Biochemist: The target is glutathione peroxidase: MQSVYNFHALEFNGEKKSLEDYHDKVLLIVNTASKCVFTSQYKALERLYQKYKQQGFEVLAFPSNNFNQQEPLTGRRLETFCRLQQQVTFPVFKRTHVIGEYVDPLFKYLSHKELNGSVDVKPLWNFHKYLINRKGEVVDFFYPFTGPNSSRITRKIEALLNE

The starting design is a 93-residue minibinder: GLLEKLKAFAKKLDAVDPEAAMAYLKDPELRKVFRDLKAMLLPDDPDGELDFSVDEFLDDVANFALSPADKKQLLRFMMQFFIDKAEGYYARQ

The two are predicted to dock like this:
């Protein structure tokens, strides 16, 4: 079975959250960073989330320090940055590894076609995005340059929401 | 024009191996093309997709420990991003 629902993520308090809690939602899974040239995408992701959340869309943000150490924040400081400074309301998880030897099992799954059946692209920088259908299957990816509200993303979200 | 120059750079990038491609990350003519396209496109950027420094990003990529192949791929996607936005801009003229 090739589904994101077989994985969990760590919340800021260290508690595990099963991704099956997002069953029947279209998901955009994003690796993020607070000290990146693309950090303005937090606000763009919030706009995207607010536009589609009532139709069953969710953004899942995973802060990562893997790229040029651009996510130095952890714990309460990272949470304050996301909730108060960037004012995002979608889920943001504990800082994790998205590439390399210590890669989180979720991101290993997302980046290897032999595991997910669809996509064979690891994150190359901060704000790489994976699109997940309502069955928990990886169906697409987007590089950092594809902004959250671009038609390439929104058309695909709308199509998946109407399945 | 700027779009034709960028498309020409993209063809040149596609024709070289990853090691040779590293020179493009610091190529002053290519950087100028990116900056000039950003300036042209910025008034029509309601989503803030151009809210980043070209030079800062390319310096970060050049100095980070990605493989030459990964750096080439990232640069190629940056080129395609600007190509697509410029084509949309001209289609609306």
């Amino acid at each position: 079975m090739q589904s994101v629902y077989n994985f969990h993520a760590l919340e800021f308090n260290g508690e595990k959250k099963s991704l099956e809690d997002y069953h029947d939602k279209v998901l955009l899974i994003v690796n993020t960073a607070s000290k990146c040239v693309f950090t303005s995408q937090y606000k763009a992701l919030e706009r995207l989330y607010q536009k589609y959340k009532q139709q069953g869309f969710e953004v899942l943000a995973f802060p990562s320090n893997n790229f040029n150490q651009q996510e130095p924040l952890t714990g309460r400081r990272l949470e304050t940055f996301c909730r108060l400074q960037q004012q995002v309301t979608f889920p943001v998880f504990k800082r994790t590894h998205v590439i390399g030897e210590y890669v989180d099992p979720l991101f290993k799954y997302l980046s290897h076609k032999e595991l997910n059946g669809s996509v064979d692209v690891k994150p190359l920088w901060n704000f790489h995005k994976y699109l997940i259908n309502r069955k928990g299957e990886v169906v697409d990816f987007f590089y950092p340059f594809t902004g959250p509200n671009s038609s390439r993303i929104t058309r695909k979200i709308e199509a998946l929401l109407n399945e | 024009g700027l779009l034709e120059k960028l498309k020409a750079f993209a063809k040149k990038l596609d024709a070289v191996d990853p090691e040779a491609a590293m020179a493009y990350l610091k190529d002053p003519e290519l950087r100028k093309v990116f900056r000039d396209l950003k300036a042209m496109l910025l008034p029509d950027d309601p989503d803030g997709e151009l809210d980043f420094s070209v030079d800062e990003f390319l310096d970060d990529v050049a100095n980070f420990a990605l493989s030459p192949a990964d750096k080439k791929q990232l640069l190629r996607f940056m080129m395609q991003f600007f190509i697509d936005k410029a084509e949309g801009y001209y289609a609306r003229q």

Where do they meet?

Structural biologist: Mostly on target loops, which present hydrophobic V37, F38, F67, L124, W125, Y143 and F145 alongside polar residues such as Q70, K122 and N149. The binder covers them with helices 4 and 5 and the loop leading into each. Every structure and change in binding here is computed, not measured.

Biochemist: Take the best design so far as the reference, beginning with this one. Is binding better after the binder substitution M78R?

Structural biologist: No, it's predicted to be far worse. M78, in helix 5, rests against target F145, and with arginine there is no reliable model of the complex. A charge probably sits poorly against that nonpolar ring.

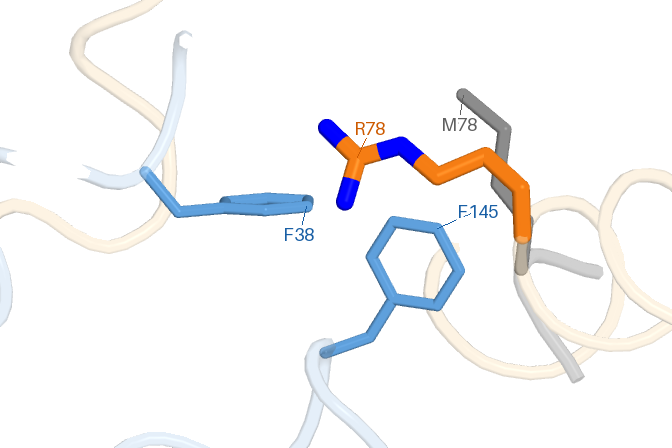
M78R beside target F38 and F145, with the old side chain gray, the new one orange and target residues blue. Here and below, any dashes link polar atoms that lie close in one sampled model; the description keeps to bonds found in a majority of the models.

Biochemist: How would you classify L74S: enhancing, neutral or detrimental?

Structural biologist: Strongly detrimental to predicted affinity. L74, also in helix 5, lies against target W125 and F145. The serine design can't be placed with confidence, but I infer that a small polar side chain leaves those rings poorly covered.

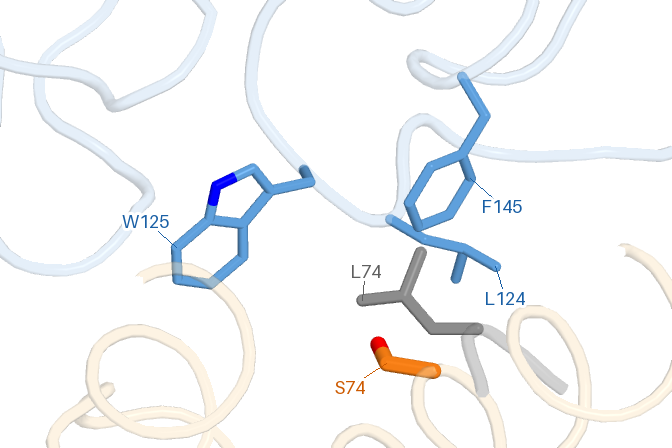
L74S with target L124, W125 and F145.

Biochemist: Is D60V an upgrade over the reference?

Structural biologist: No, it's a large predicted downgrade. D60, in helix 4, hydrogen-bonds to target Q70 and touches target W125. Valine's side chain can't make that bond, and its branching suits helices poorly. Either could matter, though the new binding geometry is uncertain.

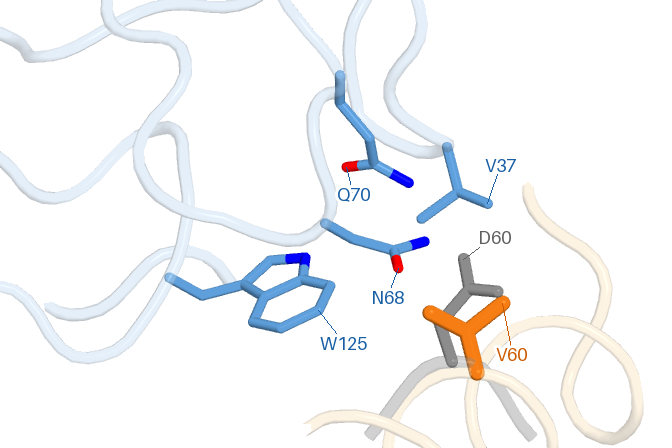
D60V with target V37, N68, Q70 and W125.

Biochemist: Should I expect Q73W to boost binding?

Structural biologist: No, expect a decline. Q73, in helix 5, touches target L124 and hydrogen-bonds to target Y143. Tryptophan only leans on Y143, and binder L74 loses contact with target W125. The bulky ring seems to cost a polar bond and disturb its neighbour's fit.

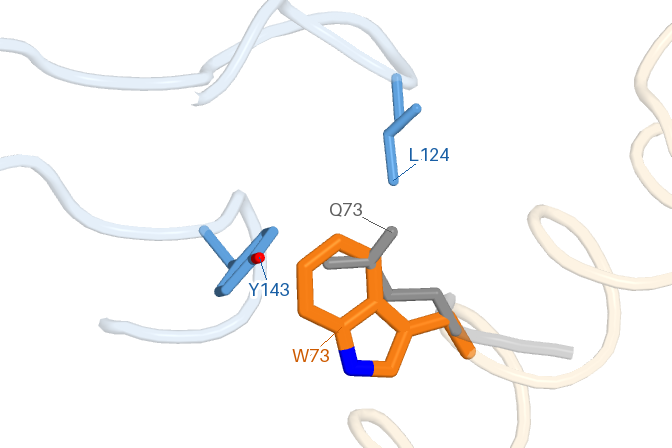
Q73W with target L124 and Y143.

Biochemist: Is binding better with D60H, or not?

Structural biologist: It's predicted to be worse. No dependable arrangement emerges, so I can't describe histidine's contacts. It can form hydrogen bonds, but its larger ring may not reproduce aspartate's fit beside target Q70 and W125.

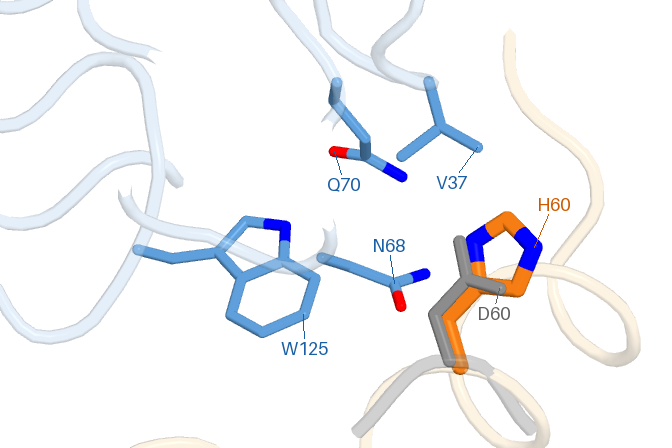
D60H with target V37, N68, Q70 and W125.

Biochemist: Is M78W enhancing, neutral or detrimental?

Structural biologist: Detrimental, by prediction. How this design sits on the target is unclear. Tryptophan is hydrophobic, but it may be too large and rigid for the space that flexible methionine occupies beside target F145.

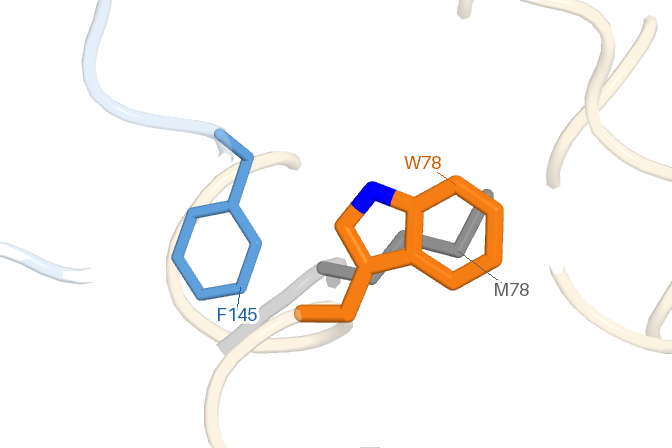
M78W with target F145.

Biochemist: Would A69S be an upgrade?

Structural biologist: No, it's a sideways move in modelled binding, so A69 stays. Neither side chain at this helix 5 position makes steady contact with the target, which may explain the tolerance. Elsewhere, binder G48 gains a backbone hydrogen bond to target S40, while binder D84 loses its salt bridge to target R152.

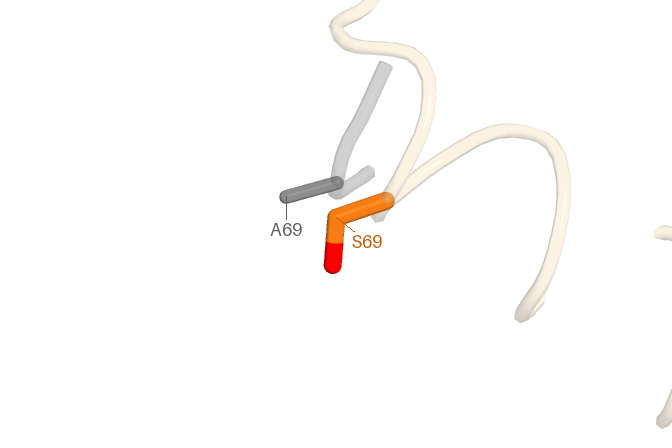
A69S, with no target residue near enough to draw.

Biochemist: Should I expect a boost from F64S?

Structural biologist: Yes, a large boost is predicted, and this design becomes the reference. F64, in the loop between helices 4 and 5, contacts target F67, N68 and W125. Serine keeps only W125, but binder L66 now reaches target F67, and binder F77 reaches target L124. Perhaps the phenyl ring crowds the site, and removing it lets other side chains settle. The gain comes despite losing the salt bridge from binder D47 to target R47 and the hydrogen bond from binder Q73 to target Y143.

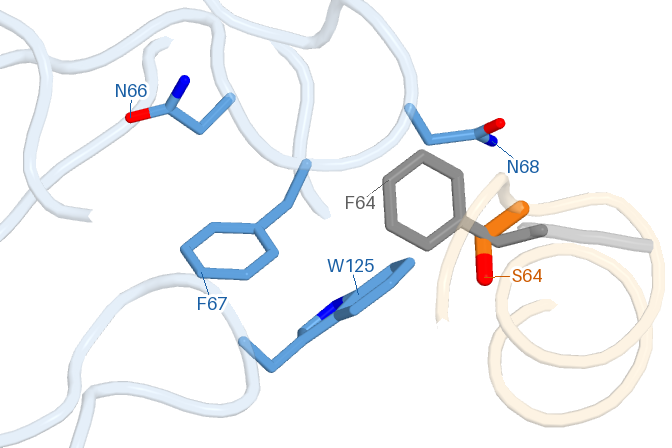
F64S with target N66, F67, N68 and W125.

Biochemist: With S64 in place, is binding better after L74Y?

Structural biologist: No, it's computed to be much worse. Leucine contacts target W125 and F145, whereas tyrosine contacts target L124, W125 and P144. Binder F57 and V61 both lose target W125, and binder E56 loses target V37, suggesting that the larger ring displaces helix 4. The additions apparently don't compensate: binder D47 regains its salt bridge, binder D51 touches target S40, and binder D60 makes a backbone hydrogen bond to target N68.

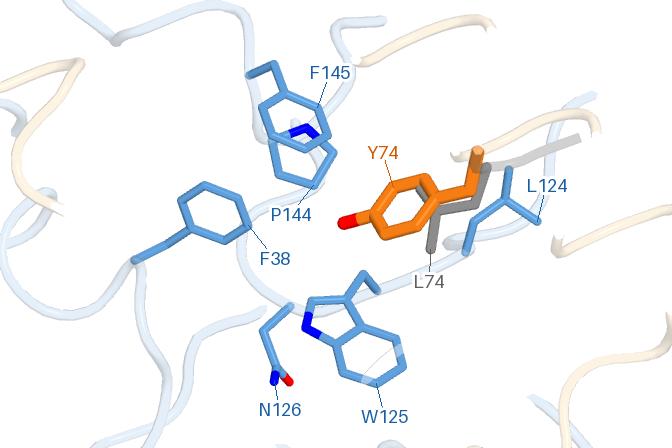
L74Y with target F38, L124, W125, N126, P144 and F145.

Biochemist: How would you classify D47T?

Structural biologist: Neutral for predicted affinity, so it isn't kept. Both side chains at this loop position lie against target N149. The reference already lacks the salt bridge to target R47, so removing the charge probably costs little.

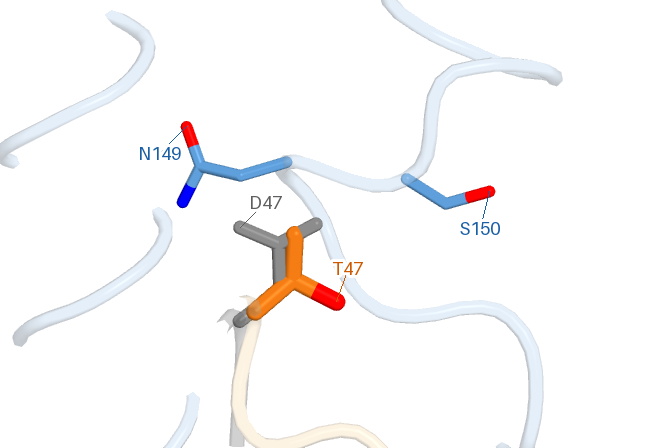
D47T with target N149 and S150.

Biochemist: Is D60S an upgrade over the reference?

Structural biologist: No, it's a predicted downgrade. Serine still touches target W125 and makes a backbone hydrogen bond to target N68, but the bond to target Q70 is gone. Since valine and histidine also fall short, aspartate's pairing with Q70 looks valuable.

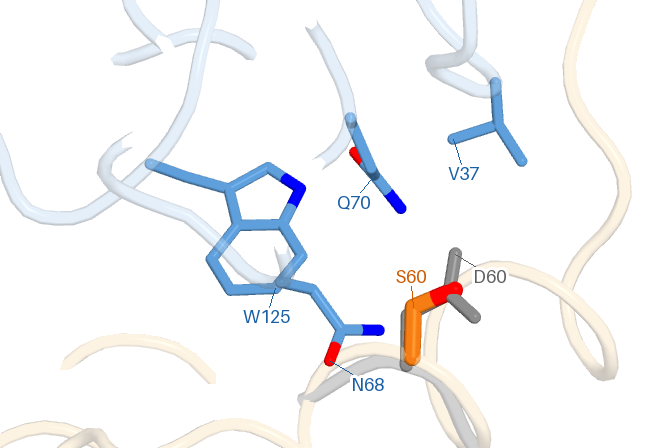
D60S with target V37, N68, Q70 and W125.

Biochemist: Is F77A likely to boost binding?

Structural biologist: Yes, a boost is expected, and the reference now carries F64S+F77A. F77, in helix 5, contacts target L124 and Y143. Alanine keeps only Y143, while binder Q73, a helical turn away, recovers its hydrogen bond to that tyrosine. The smaller side chain plausibly gives the pair room to align.

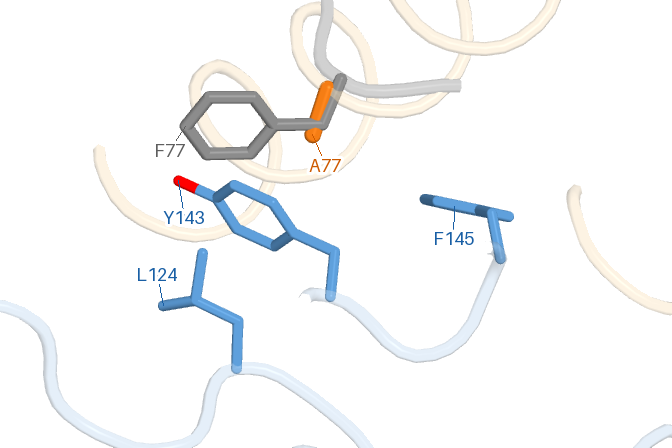
F77A with target L124, Y143 and F145.

Biochemist: On this reference, with A77 nearby, is binding better after L74Y?

Structural biologist: No, the prediction is again far worse. Leucine here contacts target L124, W125 and F145. Tyrosine keeps those and adds target Y143 and P144, but binder V61 again loses target W125. Touching more residues needn't mean fitting better, and I suspect the ring is too bulky in either setting.

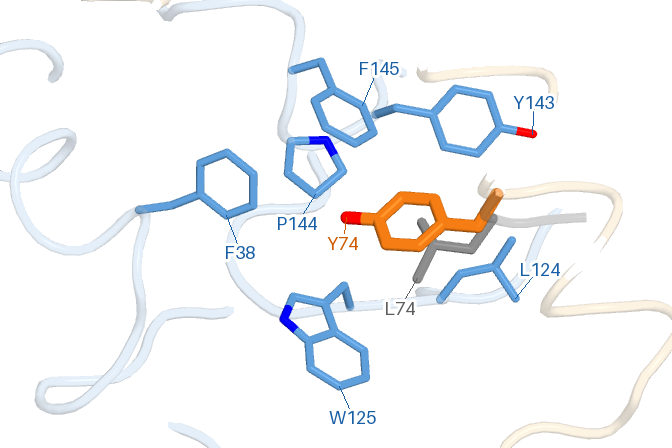
L74Y with target F38, L124, W125, Y143, P144 and F145.

Biochemist: Would you call D51A enhancing, neutral or detrimental?

Structural biologist: Neutral in the predictions, so D51 stays. This loop aspartate only grazes target V37 and S40, and alanine just brushes V37. There seems to be little to lose or gain.

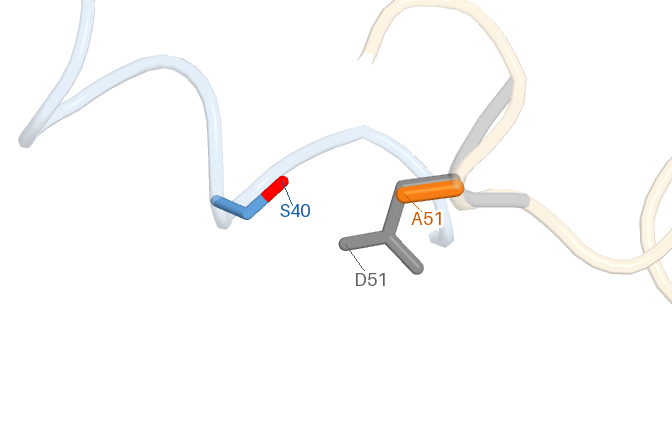
D51A with target S40.

Biochemist: Does M78I count as an upgrade?

Structural biologist: No, modelled binding moves sideways, and methionine stays. Isoleucine preserves the contact with target F145, and binder E49 picks up one with target T146. Set beside arginine and tryptophan, this suggests the position needs a medium-sized nonpolar side chain.

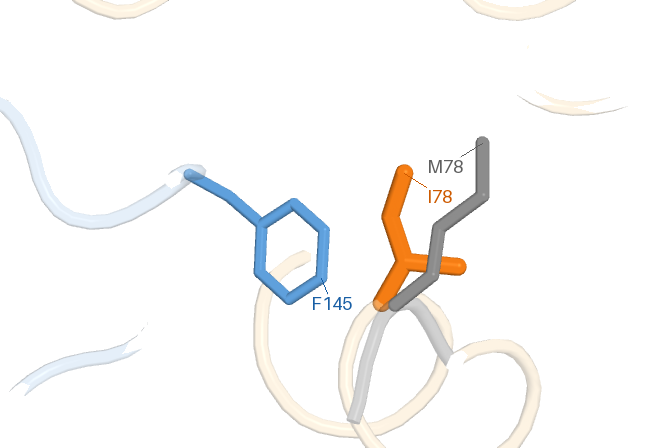
M78I with target F145.

Biochemist: Should I expect D47N to strengthen binding?

Structural biologist: No, expect essentially no change. Asparagine stays against target N149 and adds a hydrogen bond to its backbone. That bond may merely replace one to water, though the contacts don't settle it. The reference keeps D47.

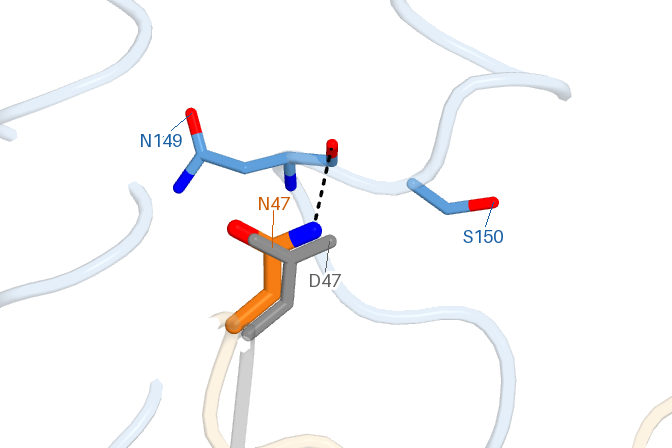
D47N with target N149 and S150.

Biochemist: Is binding better after L66V?

Structural biologist: Not better; it's predicted to be about the same, so L66 stays. Both side chains at this loop position contact target F67 and W125, and with valine, binder S64 also touches target N68. The shorter hydrophobic group appears to do the same job.

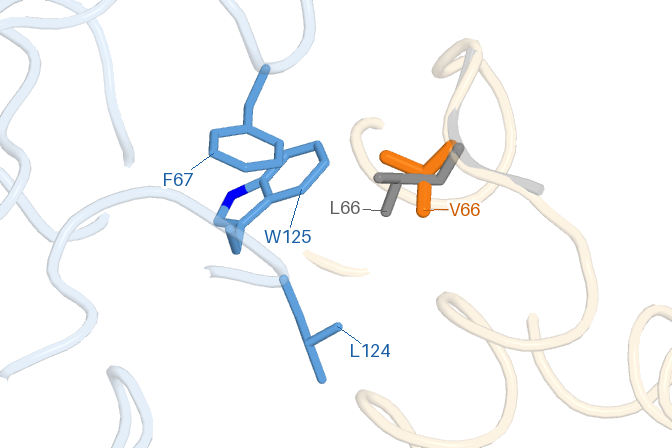
L66V with target F67, L124 and W125.

Biochemist: Which design is best overall?

Structural biologist: F64S+F77A, predicted to bind far better than the start, with a confidently modelled interface. Its sequence is: GLLEKLKAFAKKLDAVDPEAAMAYLKDPELRKVFRDLKAMLLPDDPDGELDFSVDEFLDDVANSALSPADKKQLLRAMMQFFIDKAEGYYARQ

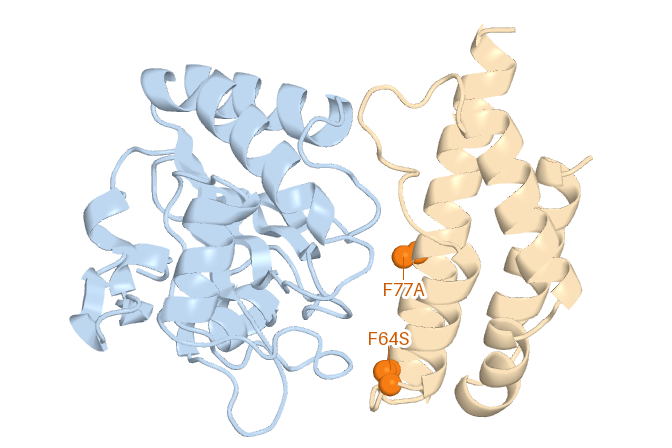
The whole complex, with the target pale blue, the binder pale orange and the F64S+F77A side chains as orange spheres.

Biochemist: So what does this target want from a binder?

Structural biologist: The predictions favor a hydrophobic face that covers its aromatic loops without crowding them. Binder F52 and F57 cover target V37, F38 and F145, binder V61 meets target W125, and binder F81 meets target F145, though no substitution tests these. In the binder, leucine is favored at 74, methionine or isoleucine at 78, and leucine or valine at 66. Small side chains beat phenylalanine nearby: serine at 64 and alanine at 77.

Around that face, the predictions favor binder D60 paired with target Q70 and binder Q73 with target Y143. The salt bridge from binder D70 to target K122 and the hydrogen bond from binder E49 to the target's G147 backbone are present but untested. Binder positions 47, 51 and 69 tolerate the substitutions tried.

For predicted binding, avoid large rings at binder positions 64, 73, 74, 77 and 78, serine at 74, arginine at 78, and replacing the aspartate at 60.